Designing a helical binder for a Veillonella DUF3343 protein

The chosen site on this DUF3343 domain-containing protein from Veillonella poses a problem of mixed chemistry. A helix presents threonines, a methionine and neighbouring opposite charges, while nearby strands and loops offer hydrophobic side chains and exposed backbone. A binder must cover the nonpolar surface while satisfying the polar groups around it.

Target sequence: MLTTKPTLIITFPTTTQTMAAERCCEHHHLPGRLVPIPAILSAGCGLSWAADPSDKEGLLRAFADDGITYETVTVIDL

Starting binder, an 82-residue minibinder with two helices: DDEEEEKKRKLVVETLKNMEKAIRSFEKEIEEKLEKLLELLENGKITLEKVKKILKNIEEEFKEFVEIIVRTTLRQIKEYLQ

All structures here are modelled, so every effect on binding is a prediction rather than a measurement. Each step alters the current lead, initially the starting binder, and is compared with it.

The first step makes S25→N and I54→K, which together are predicted to keep binding steady. Binder S25 hydrogen-bonds to target T15, whereas asparagine bonds to the backbone of target C45, apparently trading one polar contact for another. Position 54 has no lasting target contact in either form. Neither change is kept.

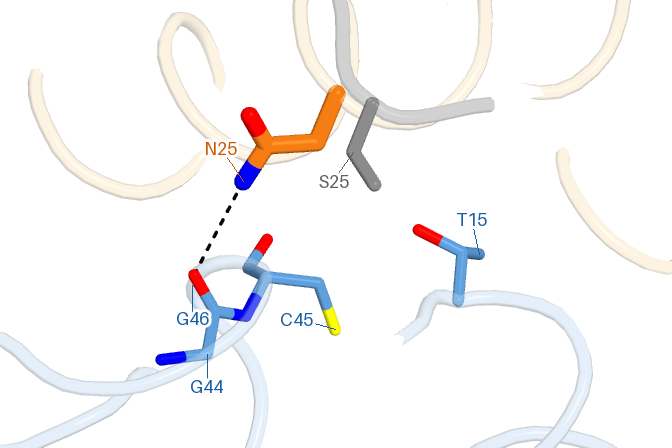
S25→N near target T15, G44, C45 and G46, with the old side chain gray, the new one orange and target residues blue. These views use one predicted model apiece and draw its polar contacts as dashes; the text counts only contacts that most of the models share.

The E4→Y variant's predicted affinity for the target is maintained. Neither side chain holds a contact from this position early in the first helix, and the current lead stays as it is.

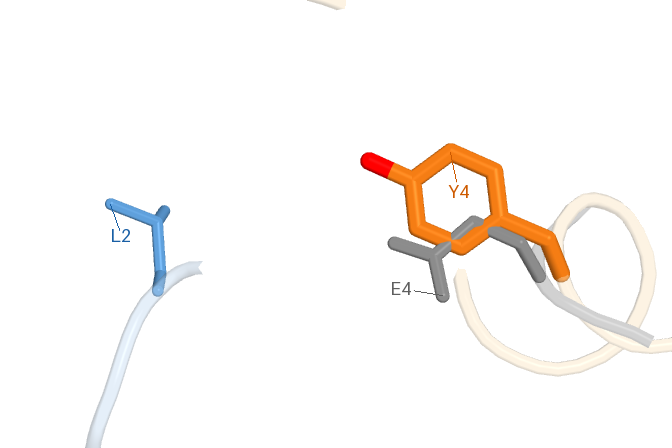
E4→Y with target L2.

T72→V appears beneficial to binding in the model. Threonine, in the binder's second helix, rests against target L34 alone, while valine also reaches V35, P36 and L47. Replacing a hydroxyl with a methyl preserves the branched shape and probably suits this nonpolar patch better. Binder M19 also gains contact with target P36 and L47, although binder I69 loses L47. The variant becomes the current lead.

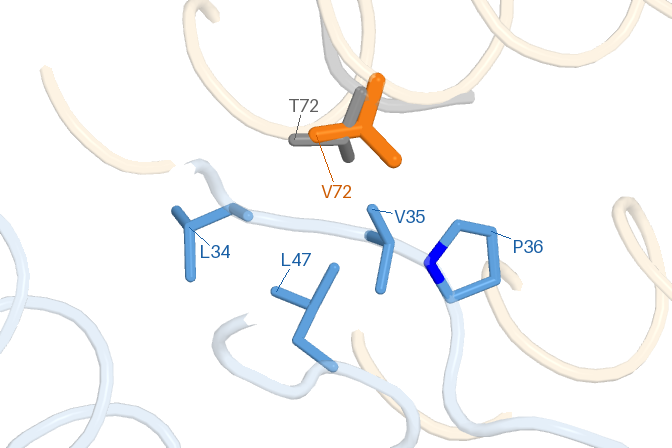
T72→V with target L34, V35, P36 and L47.

After K21→L, the binder is expected to match the current lead in affinity. Lysine lies against target C45 and G46, while leucine only grazes this loop, suggesting that close packing here contributes little. Lysine stays.

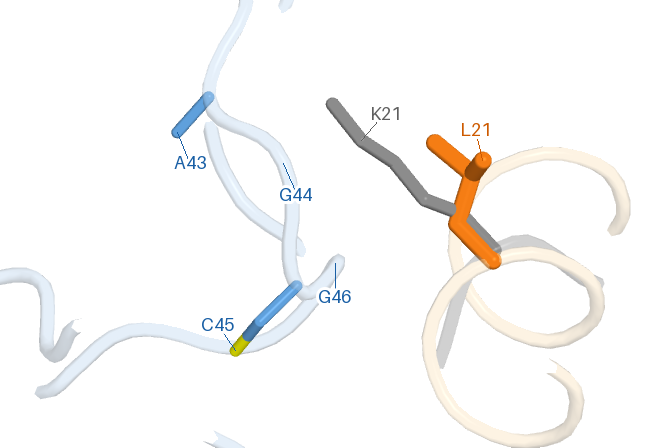
K21→L with target A43, G44, C45 and G46.

For the E14→D variant, the modelled interface binds no differently. Both acids merely brush target A39, so shortening the side chain has little to disturb. The change is not adopted.

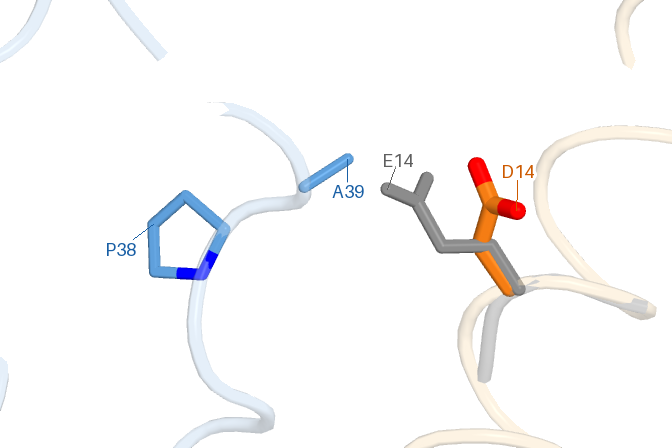
E14→D with target P38 and A39.

Here D1→S and E61→R together raise predicted binding. Binder position 1 stays clear of the target. At position 61, glutamate hardly reaches target M19, whereas arginine settles against it, despite bringing positive charge near target R23. Added cover for the methionine is a plausible benefit, but neither change is tested alone. Both enter the current lead.

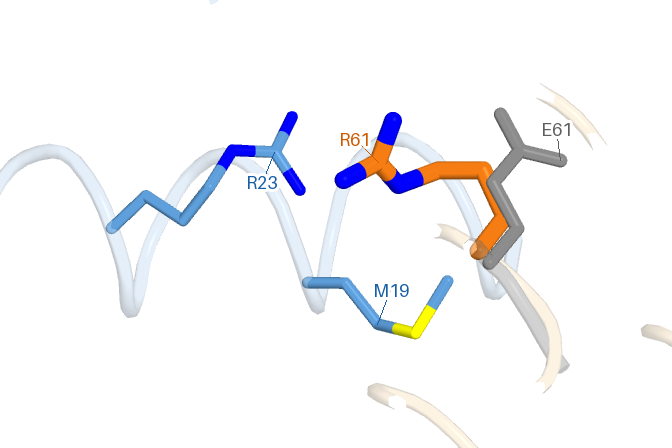
E61→R with target M19 and R23.

The R71→H variant's computed affinity decreases sharply. Binder R71 forms a salt bridge with target E22, while histidine, shorter and mostly uncharged, finds no stable partner. Binder M19 also loses its packing on target P36 and L47. The charge pair seems important, and arginine is retained.

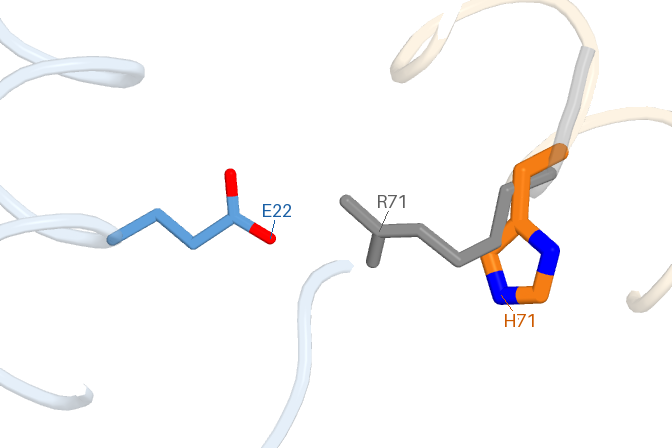
R71→H with target E22.

E64→W appears detrimental to predicted binding. Binder E64 lies against target M19 and R23 and forms a salt bridge with the latter. Tryptophan touches both and adds a hydrogen bond to target E22, but this apparently cannot replace the lost charge pair. The change is discarded.

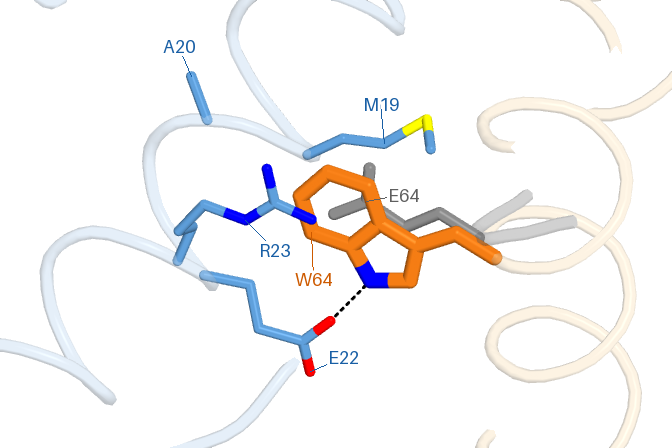
E64→W with target M19, A20, E22 and R23.

After E64→M, the binder is expected to lose affinity relative to the current lead. Methionine keeps contact with target M19 but gives up R23 entirely. Both replacements at this position remove the salt bridge, which suggests that the negative charge matters, and glutamate remains.

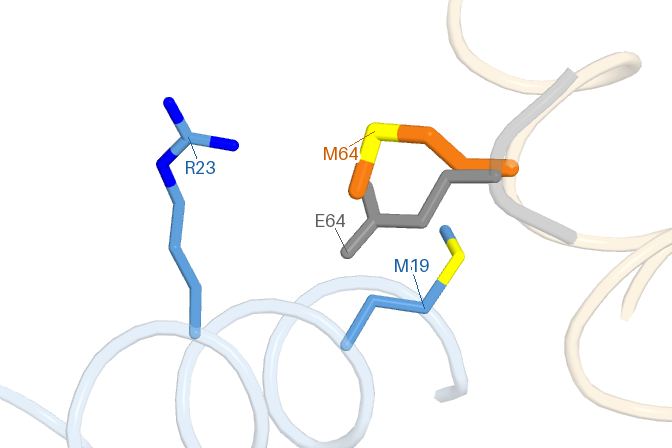
E64→M with target M19 and R23.

For the V72→R variant, the interface is predicted to bind far worse. No reliable bound arrangement emerges, so the new contacts are unknown. A long, charged side chain is probably hard to accommodate where valine sits among target L34, V35, P36 and L47. Valine is kept.

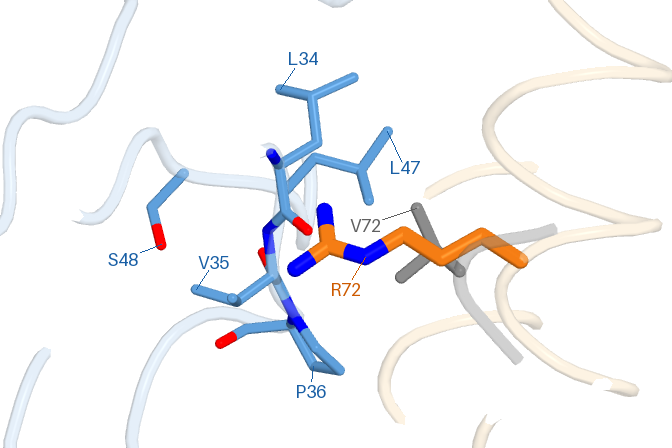
V72→R, laid onto the earlier design's pose, with target L34, V35, P36, L47 and S48.

Here F26→K and E29→Q together lower predicted binding greatly, leaving the binder's placement uncertain. In the current lead, F26 covers target T15 and M19, while E29 hydrogen-bonds to the backbone of target T15 and T16 and to the T16 side chain. Lysine puts charge in place of an aromatic ring, and glutamine is a weaker acceptor than glutamate. Either could be responsible, and both are dropped.

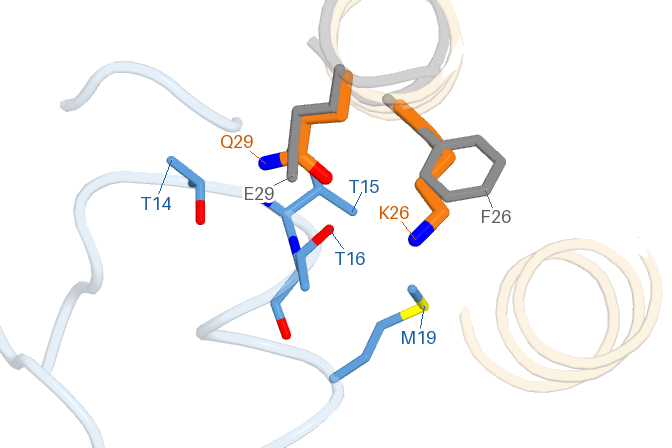
F26→K and E29→Q, laid onto the earlier design's pose, with target T14, T15, T16 and M19.

With T15→D and R75→Y, the variant's predicted affinity decreases steeply, and the model cannot place it with confidence. Binder T15 only skims target P36, while binder R75 lies along target R33, despite their like charges, and hydrogen-bonds to the L34 backbone. Losing that bond or bringing an acid near the proline might be costly, but the effects cannot be separated. The current lead is unchanged.

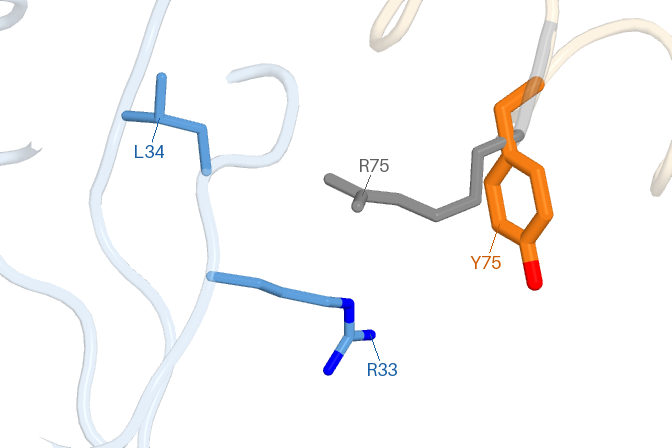
R75→Y with target R33 and L34.

N18→D appears strongly detrimental to binding in the model, which yields no dependable complex. Binder N18 fits against target P36 and G46 and hydrogen-bonds to the I37 backbone. Aspartate is similar in size, so the likely difficulty is a negative charge pressed against a surface with no countercharge. It is not carried forward.

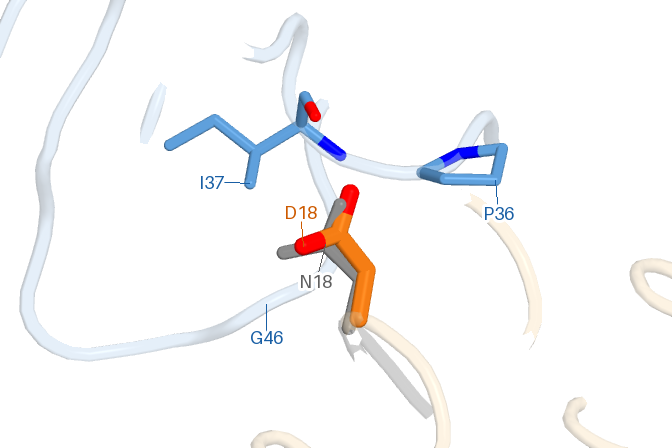
N18→D with target P36, I37 and G46.

After K21→S and V72→F, the binder is expected to show a large loss in affinity. Serine gives up lysine's hydrogen bond to the target A43 backbone and scarcely meets G44, C45 and G46. Phenylalanine touches the same residues as valine, but binder E14 loses target A39 and binder N18 loses P36. The larger ring may push the first helix aside, though serine could share the blame. Both changes are rejected.

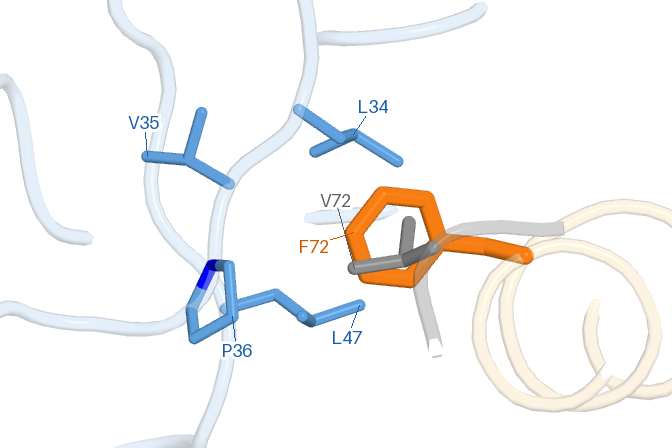
V72→F with target L34, V35, P36 and L47.

For the M19→L variant, the computed interface binds worse. The binder's methionine reaches target P36 and L47, whereas leucine holds neither, and binder V72 also loses L47. A shorter, branched side chain seems unable to fill the same space, so methionine stays.

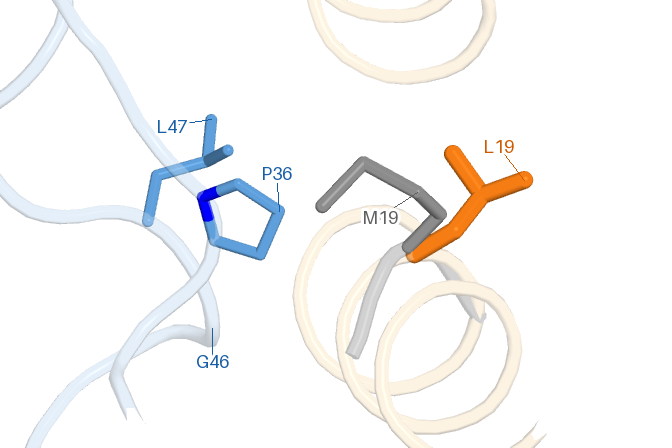
Binder M19→L with target P36, G46 and L47.

Here K21→L, now made on the updated lead, again keeps predicted binding steady. Leucine rests on target C45 and G46 but lacks lysine's contact with G44 and its bond to the A43 backbone. Binder M19 also slips off target P36 and L47, while binder E29 gains a hydrogen bond to target T15. The contacts do not clearly explain the even result, and lysine remains.

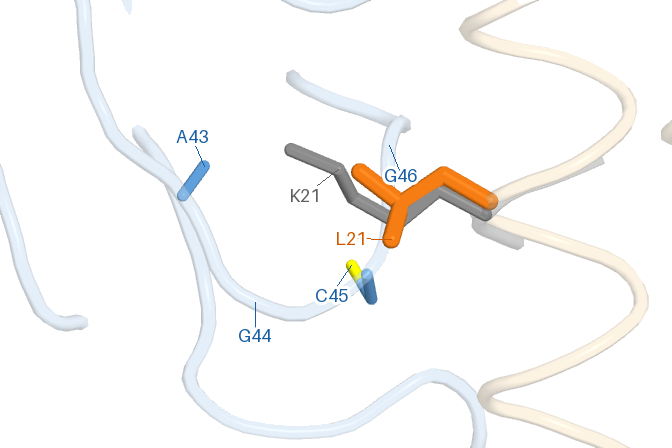
K21→L with target A43, G44, C45 and G46.

The M19→W variant's modelled affinity decreases greatly. Despite its size, tryptophan makes no lasting target contact, and binder A22 and V72 both lose target L47. Taken with leucine, this suggests that the position needs methionine's slender, flexible reach more than hydrophobic bulk. The current lead stands.

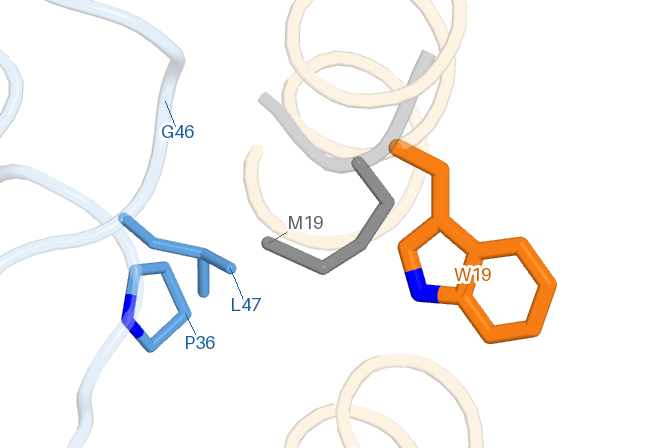
Binder M19→W with target P36, G46 and L47.

N18→T appears beneficial to predicted binding. Threonine keeps asparagine's packing on target P36 and G46 but loses the hydrogen bond to the I37 backbone. Binder A22 now touches target G46 in place of its backbone bond to C45, and binder E29 gains a bond to target T15. Since the I37 bond proves dispensable and aspartate fares poorly, a compact, uncharged side chain seems to be what suits this position. The variant becomes the current lead.

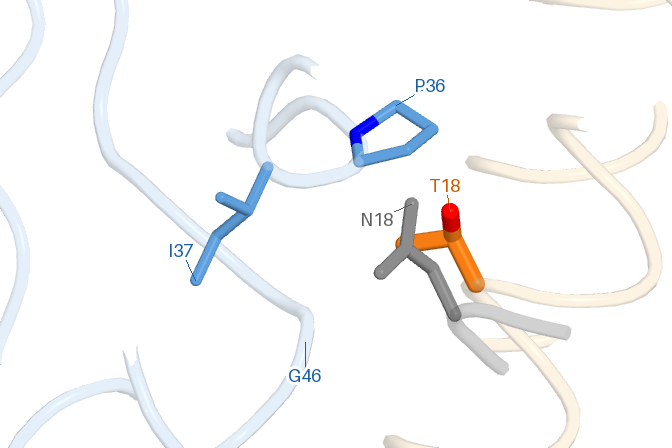
N18→T with target P36, I37 and G46.

After E14→Q, the binder is expected to show parity in affinity with the current lead. Both side chains lie against target A39, so the charge seems unimportant here, and glutamate is left in place.

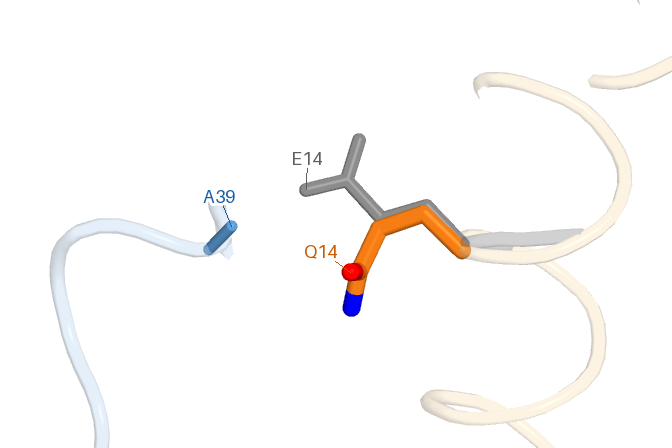
E14→Q with target A39.

The best design overall carries D1→S, N18→T, E61→R and T72→V. It is predicted to bind far better than the starting binder, and its interface is modelled with confidence.

Final binder: SDEEEEKKRKLVVETLKTMEKAIRSFEKEIEEKLEKLLELLENGKITLEKVKKILKNIEERFKEFVEIIVRVTLRQIKEYLQ

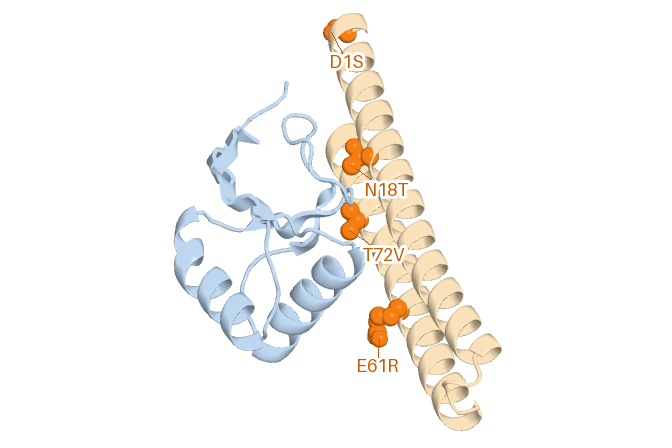
The final complex, with the target pale blue, the binder pale orange and side chains that differ from the start shown as orange spheres.

The predictions favor closely fitted side chains over the target's nonpolar patch at L34, V35, P36 and L47. Binder position 72 does best with a small hydrophobic residue such as valine, position 19 with flexible methionine, and position 18 with compact, neutral threonine. Along the target helix, they favor complementary charges, with binder R71 facing target E22 and binder E64 facing target R23.

Binder F26 over target T15 and M19, E29 at the start of the target helix, and R75 at the target L34 backbone are worth preserving, although each is changed only as part of a pair. Binder R61 against target M19 is favored with the same reservation. Positions 4, 14, 21, 25 and 54 look more tolerant. The predictions argue against placing charge at 18 or 72, branching or bulk at 19, probably a large ring at 72, and giving up either salt bridge to the target helix.